Biochemist: The target is a Tox-REase-5 domain-containing protein from Burkholderiaceae: MNPEPRRYQARITGFEYGIVTNGQGRETSQGWNMEWAWLGTDFDGFQPSQCLLQEAKGNYDQFIGADDKPKPFFVGFKRMADQIFDQGTTVRANPPARLTWYFQTPKTREYMISTLRAAGVPSVNQP

The starting design is a 65-residue minibinder: MSIREQMLRVGEQMIRLAEEIIKHPDAPLPAVTPEGARVSRAADGTVTITPDDFRLRVSPLDDDR

The predicted pose of the binder on its target:
């Protein structure tokens, strides 16, 4: 079963109560979205007991070509890189706050890993 | 208070408030909670809860993503 990006984010962040299902168990468009901002920077999730801010990325493998280059006109990896540096700068300046990037698939993570390392942002593959 | 203590206390408070807003969307919102967090509602129904350096936005999912 391939989870939708919203379901993946909800699983990683514990934000499952923001997803509304109808009487047949289908997800509807009438749920809630939660967005966290801290010190002017946006994050997908926040686990207070761990001082942990979270970002969750689903499967972007289809946008990585056979030569490991992004498909034309896809700007999502550039936007990811911007997020990585913005979030990393905010969190590193404010210990003991922590940041982890969660990737549903290893290929998407491997594509972004050099950017994550350059920004000092830990990441994991957690389906 | 340390950053760790602020994140723990404020974060748990904000999560609790968000859960109440989701469970009771028609209930009137106070401008300030008993814990001192500022609460506001935008015209599109988005509720923002703002203690200290945090902001949590709880939005209905009526936008295409």
């Amino acid at each position: 079963m391939n989870p939708e990006p919203r379901r993946y984010q909800a699983r990683i962040t514990g934000f499952e109560y923001g997803i509304v299902t109808n009487g047949q168990g289908r997800e509807t468009s009438q749920g809630w979205n939660m967005e966290w901002a801290w010190l002017g920077t946006d994050f997908d999730g926040f686990q207070p007991s761990q001082c942990l801010l979270q970002e969750a990325k689903g499967n972007y493998d289809q946008f990585i070509g056979a030569d490991d280059k992004p498909k034309p006109f896809f700007v999502g990896f550039k936007r990811m890189a911007d997020q990585i540096f913005d979030q990393g700068t905010t969190v590193r300046a404010n210990p003991p706050a922590r940041l982890t990037w969660y990737f549903q698939t290893p290929k998407t993570r491997e594509y972004m890993i050099s950017t994550l390392r350059a920004a000092g942002v830990p990441s994991v593959n957690q389906p | 208070m340390s950053i760790r203590e602020q994140m723990l206390r404020v974060g748990e408070q904000m999560i609790r408030l968000a859960e109440e807003i989701i469970k009771h969307p028609d209930a009137p919102l106070p401008a300030v909670t008993p814990e001192g967090a500022r609460v506001s509602r935008a015209a599109d129904g988005t509720v923002t809860i703002t203690p200290d350096d945090f902001r949590l936005r709880v939005s209905p999912l009526d936008d295409d993503r």

How does it sit on the target?

Structural biologist: It has a helix near its N-terminus and strands further along, but the prediction cannot place it reliably on the target. All the structures and binding effects here are computed, and would need experiments to confirm them.

Biochemist: Does I3D+S59P hurt binding?

Structural biologist: Yes, it is predicted to. The binder's helix trades a hydrophobic side chain for a charge, and its third strand gains a proline, which lacks the backbone NH used in strand pairing. Neither design has a reliable placement, so the cause is uncertain. We keep the start.

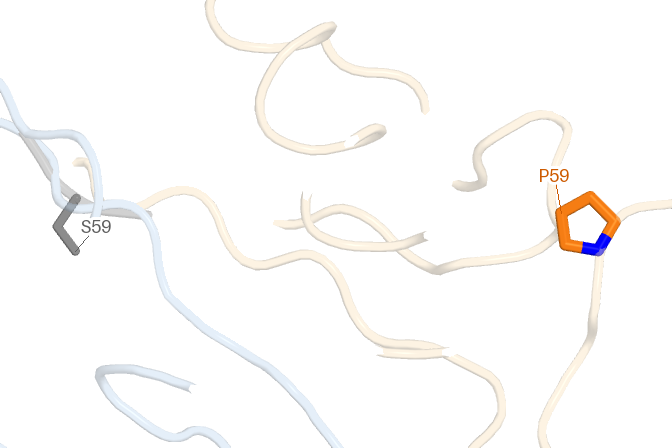
S59P, with the old binder laid onto the new pose, the old side chain gray and the new orange; target residues, blue in close-ups, are too distant to appear. Each close-up shows one of several predicted models, with close polar atoms joined by dashes; the discussion ignores those that don't recur across predictions.

Biochemist: Is binding better after V58A, or not?

Structural biologist: It's predicted to be worse. Alanine removes hydrophobic surface from the third strand and favors strands less than valine, though there are no dependable contacts to support either explanation.

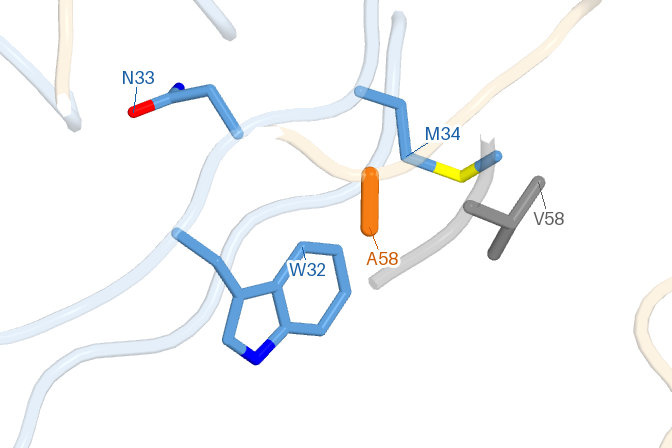
V58A beside target Trp32, Asn33 and Met34.

Biochemist: Does M7F+I15K improve recognition of the target?

Structural biologist: No, predicted recognition is about the same. The helix gains an aromatic ring and a positive charge, but the binder still has no settled position. Neither mutation is kept.

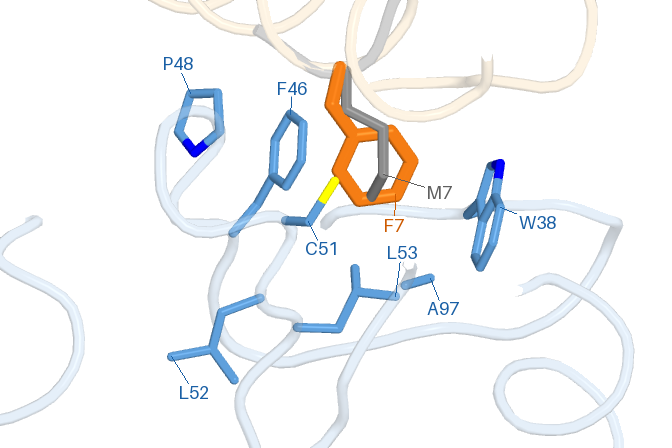
M7F among target residues including Trp38, Phe46 and Cys51.

Biochemist: If L61N were made, would binding suffer?

Structural biologist: Yes, it is expected to. A polar amide replaces a hydrophobic side chain in the third strand. That position may prefer something greasier, but the placement is too uncertain to identify a partner.

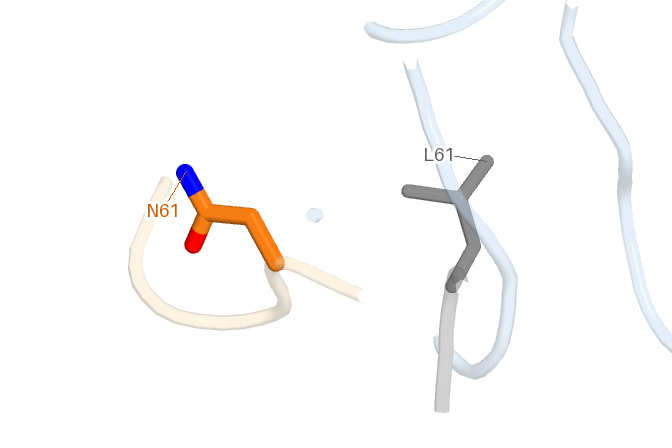
L61N, with the old binder laid onto the new pose and no target residue near enough to draw.

Biochemist: Does E19D hurt binding?

Structural biologist: No, modelled binding is essentially unchanged. This helix side chain shortens by one carbon and keeps its charge, and the complex remains ill-defined. The start is still the working design.

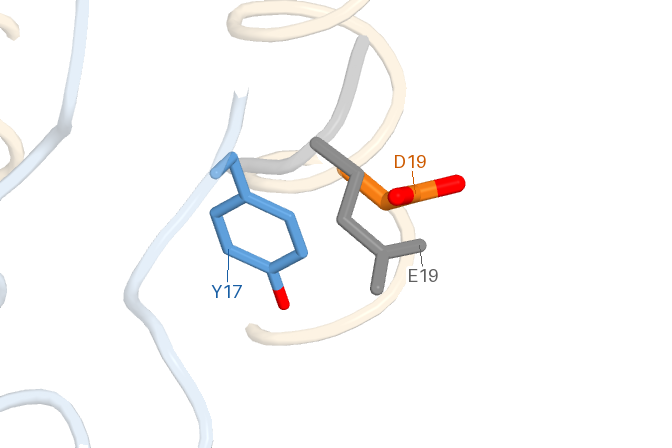
E19D beside target Tyr17.

Biochemist: Is binding better after L61F, or not?

Structural biologist: Far better, in the prediction. The binder now has a definite placement, with its Phe61 against target Arg6, Gln30, Gly31 and Trp32, and its backbone hydrogen-bonded to that of Gly31. The broad, flat ring plausibly suits this patch and anchors the third strand. This becomes the working design.

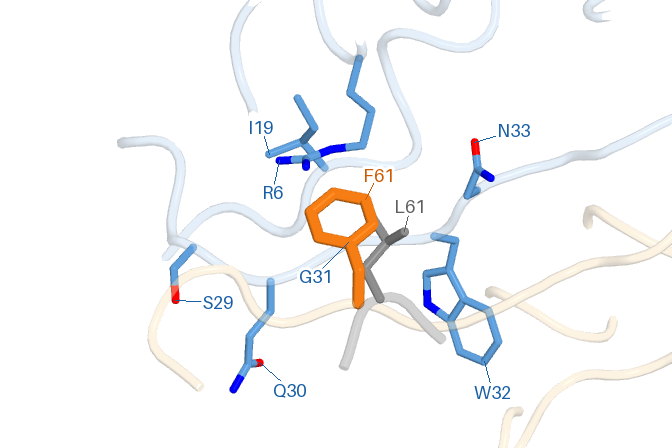
L61F with target residues including Arg6, Gln30, Gly31 and Trp32.

Biochemist: Does E12R+P51Y+L56A improve recognition?

Structural biologist: Yes, predicted recognition improves greatly. In the binder's helix, Arg12 touches target Pro48 just as glutamate does. Position 51, in the second strand, has no consistent target contact either way. In the third strand, Leu56 meets target Met34 and Trp36, while alanine keeps only Trp36. A smaller residue might let the strand settle more comfortably, but the contacts don't explain so large a gain, and no single mutation can be credited. All three carry forward.

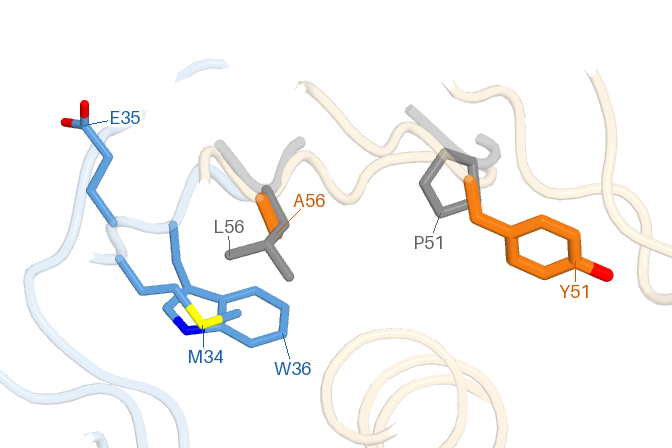
L56A and P51Y, with target Met34, Glu35 and Trp36.

Biochemist: Would binding suffer with V58Y?

Structural biologist: Yes, computed binding worsens. Tyrosine keeps valine's contact with target Trp32 and reaches Met34 too, but binder Ala18 loses Met34 and binder Pro25 loses Trp32. The large ring may crowd its neighbors off that surface, so valine stays.

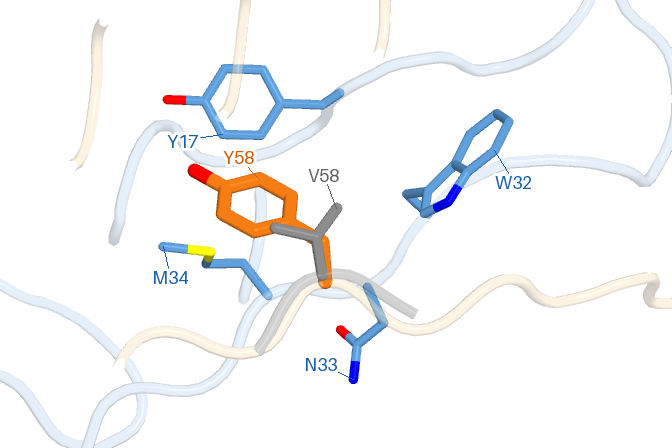
V58Y beside target Tyr17, Trp32, Asn33 and Met34.

Biochemist: Does F61Y hurt binding?

Structural biologist: No, the prediction is essentially unchanged. Tyrosine retains most of the ring's packing and the backbone bond to target Gly31. It adds a hydrogen bond to target Arg6 but loses target Ile19, while binder Asp63 leaves target Pro3. These changes may cancel out. The working design keeps phenylalanine.

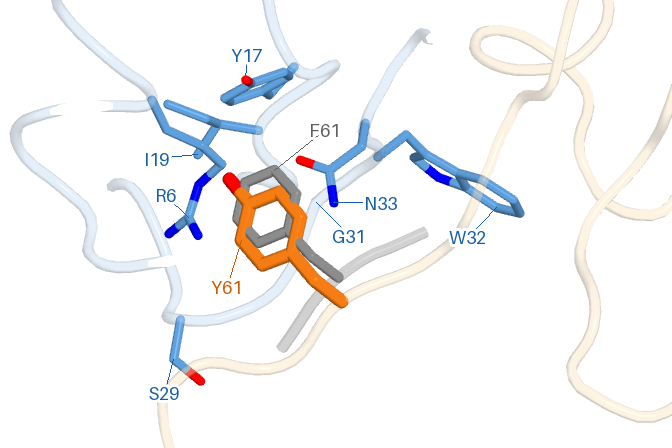
F61Y with target residues including Arg6, Ile19, Gly31 and Trp32.

Biochemist: Is binding better after M7Y+G45N, or not?

Structural biologist: It's predicted to be far worse. On the helix, tyrosine keeps methionine's contacts with target Trp38, Phe46 and Cys51 and adds Ala97. On the second strand, asparagine rests against target Trp32, which glycine only grazes. Binder Phe54 gains target Trp36, and binder Arg57 gains salt bridges to target Glu35 and Asp42. However, binder Ile3 and Arg4 lose target Asn94 and Pro96, respectively. Perhaps the start of the helix is unseated, though either mutation could be responsible. Both are dropped.

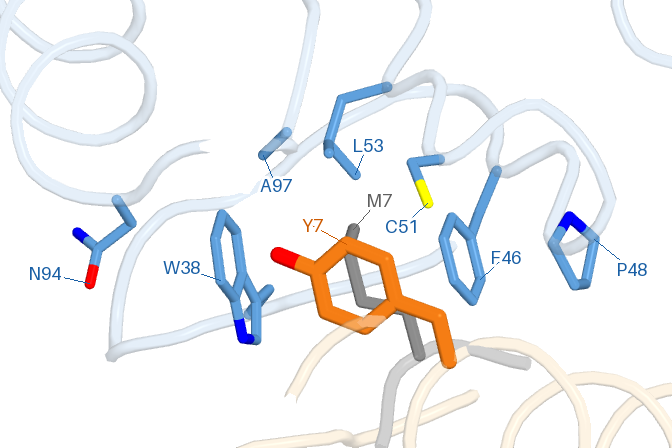
M7Y among target residues including Trp38, Phe46, Cys51 and Ala97.

Biochemist: Does A18R+D53E+S59N confer better recognition?

Structural biologist: No, predicted recognition worsens sharply, and the binder can no longer be placed reliably. In the working design, Ala18 on the helix touches target Met34, while Asp53 in a loop and Ser59 in the third strand make backbone hydrogen bonds to target Leu39 and Asn33. A long, charged arginine may not fit alanine's space, or the other mutations may disturb the backbone pairing.

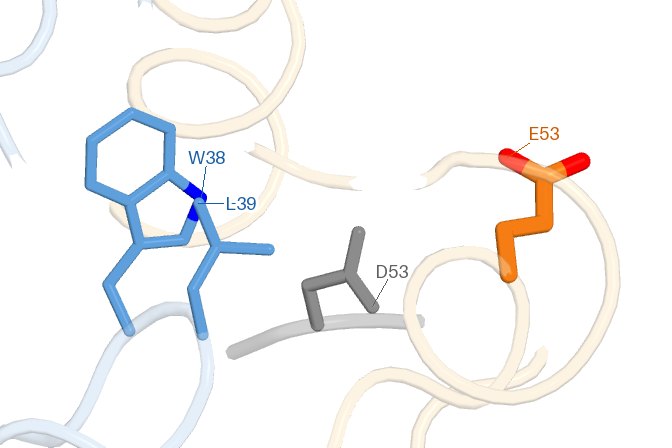
D53E near target Trp38 and Leu39, with the variant laid onto the earlier design's pose.

Biochemist: If I3T were made, would binding suffer?

Structural biologist: No, it is expected to hold steady. At the start of the helix, threonine keeps isoleucine's contacts with target Trp38 and Pro96 and gives up Asn94. A smaller branched side chain seems sufficient, but brings no advantage, so isoleucine remains.

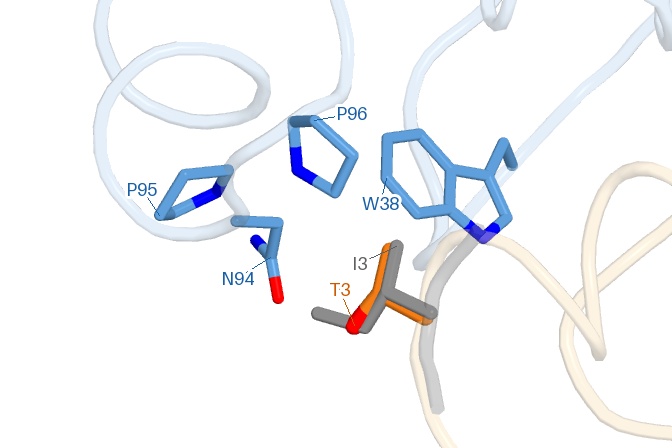
I3T beside target Trp38, Asn94, Pro95 and Pro96.

Biochemist: Does R4Y+P25A+D63T hurt binding?

Structural biologist: Yes, the predicted loss is large. Binder position 4, in the helix, switches from target Pro96 to Cys51, while loop position 25 stays on target Trp32. In the binder's tail, Thr63 keeps the backbone bond to target Ser29 and adds contacts there, but loses aspartate's salt bridge to target Arg6 and its packing against Pro3. Binder Phe61 and Asp62 also let go of target Gln30. A loosened tail could outweigh a new salt bridge from binder Arg57 to target Glu35, though the mutations' effects can't be separated.

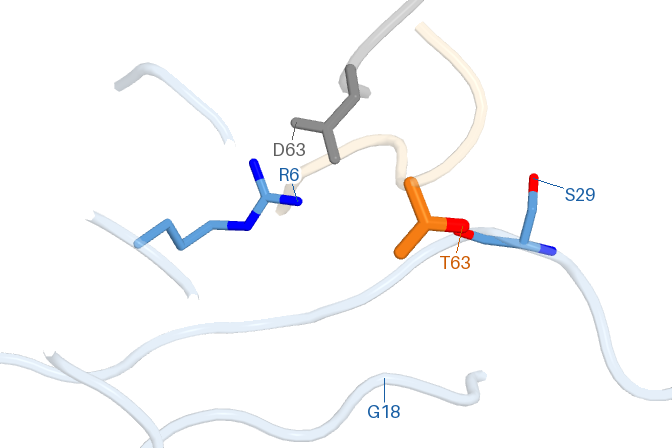
D63T near target Arg6, Gly18 and Ser29, with the old binder laid onto the new pose.

Biochemist: Is binding better after K23R+V58L, or not?

Structural biologist: Better, yes, as modelled. Helix position 23 makes no lasting target contact with either side chain. In the third strand, leucine spans target Trp32 and Met34, where valine reaches only Trp32. Binder Glu19 gains target Tyr17, although binder Pro25 loses target Trp32 and binder Phe61 loses target Ile19. Leucine may supply reach without tyrosine's bulk, but K23R could contribute too. Both join the working design.

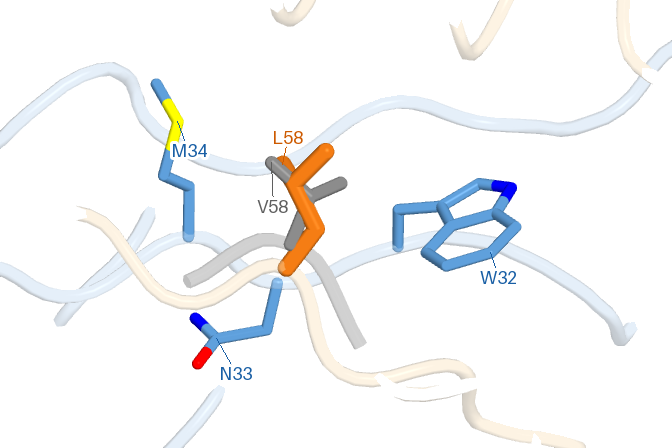
V58L beside target Trp32, Asn33 and Met34.

Biochemist: Does R12L+V47M+L58N improve recognition?

Structural biologist: No, computed recognition is far worse, and the binder sits differently. Its position 12 loses a glancing contact with target Pro48. Its Met47, in the second strand, keeps valine's contact with target Trp32 and now makes backbone bonds to target Gly31 and Asn33. Its Asn58 loses leucine's hold on target Trp32 and Met34. A polar amide probably suits that hydrophobic patch poorly, but the rearrangement may reflect all three mutations.

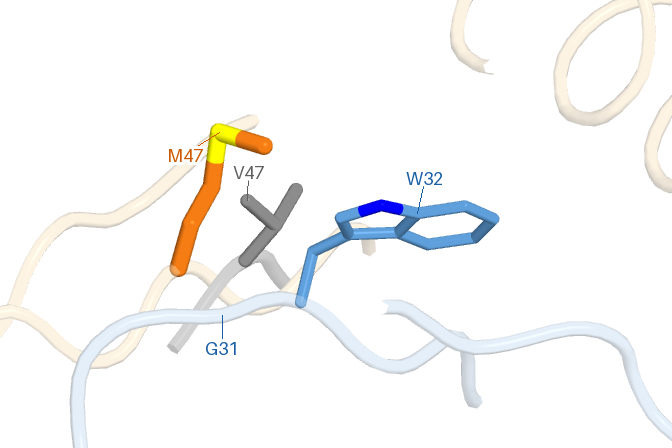
V47M near target Gly31 and Trp32, with the old binder laid onto the new pose.

Biochemist: Would binding suffer with F61L?

Structural biologist: Yes, it is predicted to. Leucine keeps the backbone bond to target Gly31, but exchanges target Glu16 and Gln30 for Tyr17 and Asn33. Binder Asp62 loses its hydrogen bonds to target Ser29 and Gln30, and binder Glu19 loses Tyr17. This suggests the ring also helps position its neighbors. Phenylalanine stays.

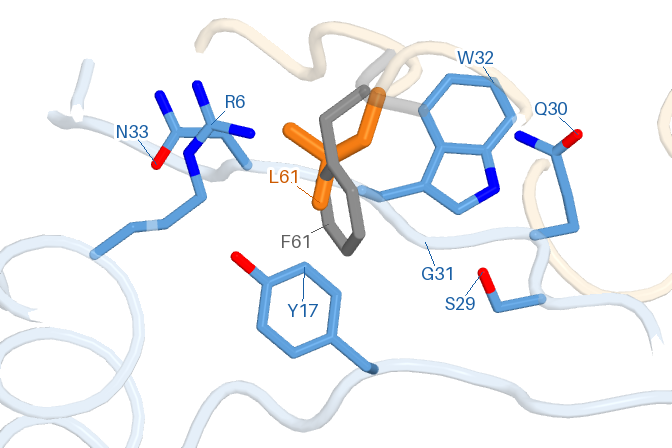
F61L with target residues including Arg6, Tyr17, Gln30 and Trp32.

Biochemist: Does I22L+F54L+D63H hurt binding?

Structural biologist: Yes, modelled binding weakens. On the binder's helix, Leu22 keeps target Trp32 but trades Tyr17 for Phe15. On its third strand, Leu54 keeps target Trp38 and Phe46 and adds Trp36. Its His63 merely rests against target Ser29, losing the backbone bond there, the Pro3 contact and the salt bridges to target Arg6 and Arg7. Packing shifts elsewhere too, with binder Leu58 losing target Met34. The missing negative charge is a plausible cause, though it isn't isolated. None of these is kept.

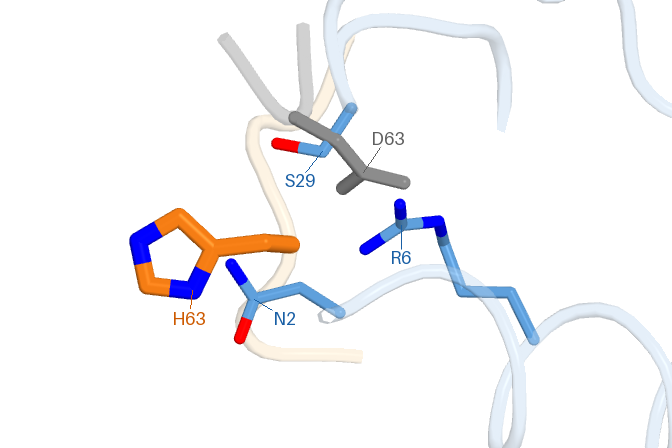
D63H near target Asn2, Arg6 and Ser29, with the old binder laid onto the new pose.

Biochemist: Which design comes out best overall?

Structural biologist: The one carrying E12R+K23R+P51Y+L56A+V58L+F61 in place of leucine, that is, L61F followed by E12R+P51Y+L56A and K23R+V58L. It has a confidently modelled interface and is predicted to bind far better than the start. Its sequence is: MSIREQMLRVGRQMIRLAEEIIRHPDAPLPAVTPEGARVSRAADGTVTITYDDFRARLSPFDDDR

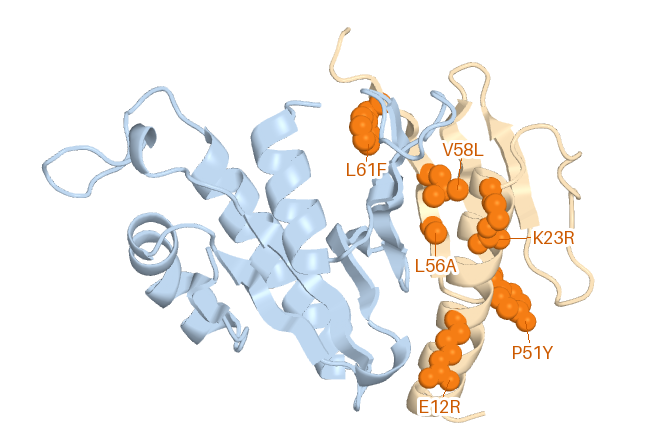
The whole final complex, with the target pale blue, the binder pale orange and side chains that differ from the start as orange spheres.

Biochemist: So what does this target want from a binder?

Structural biologist: The predictions favor a strand that pairs with the target's own, with binder positions 55, 57, 59 and 61 making backbone bonds to target Ala37, Glu35, Asn33 and Gly31. The clearest side-chain preference is an aromatic ring at binder position 61, either phenylalanine or tyrosine. Position 58 appears to suit a medium-sized hydrophobic residue such as leucine, over target Trp32 and Met34. Alanine at 56, beside target Trp36, and aspartate at 63, facing target Arg6 and Arg7, also look favorable, though that evidence comes from combined mutations.

The helix covers the adjoining hydrophobic surface. Binder Met7 joins the strand's Phe54 against target Trp38 and Phe46, binder Ile15 meets target Trp36, and binder Ile22 meets target Trp32. Binder position 3 accepts isoleucine or threonine.

The predictions argue against leucine or asparagine at 61, against very small, polar or bulky aromatic residues at 58, and probably against removing the charge at 63. They also give reason to be wary of enlarging a side chain just to add contacts, since its neighbors can lose theirs.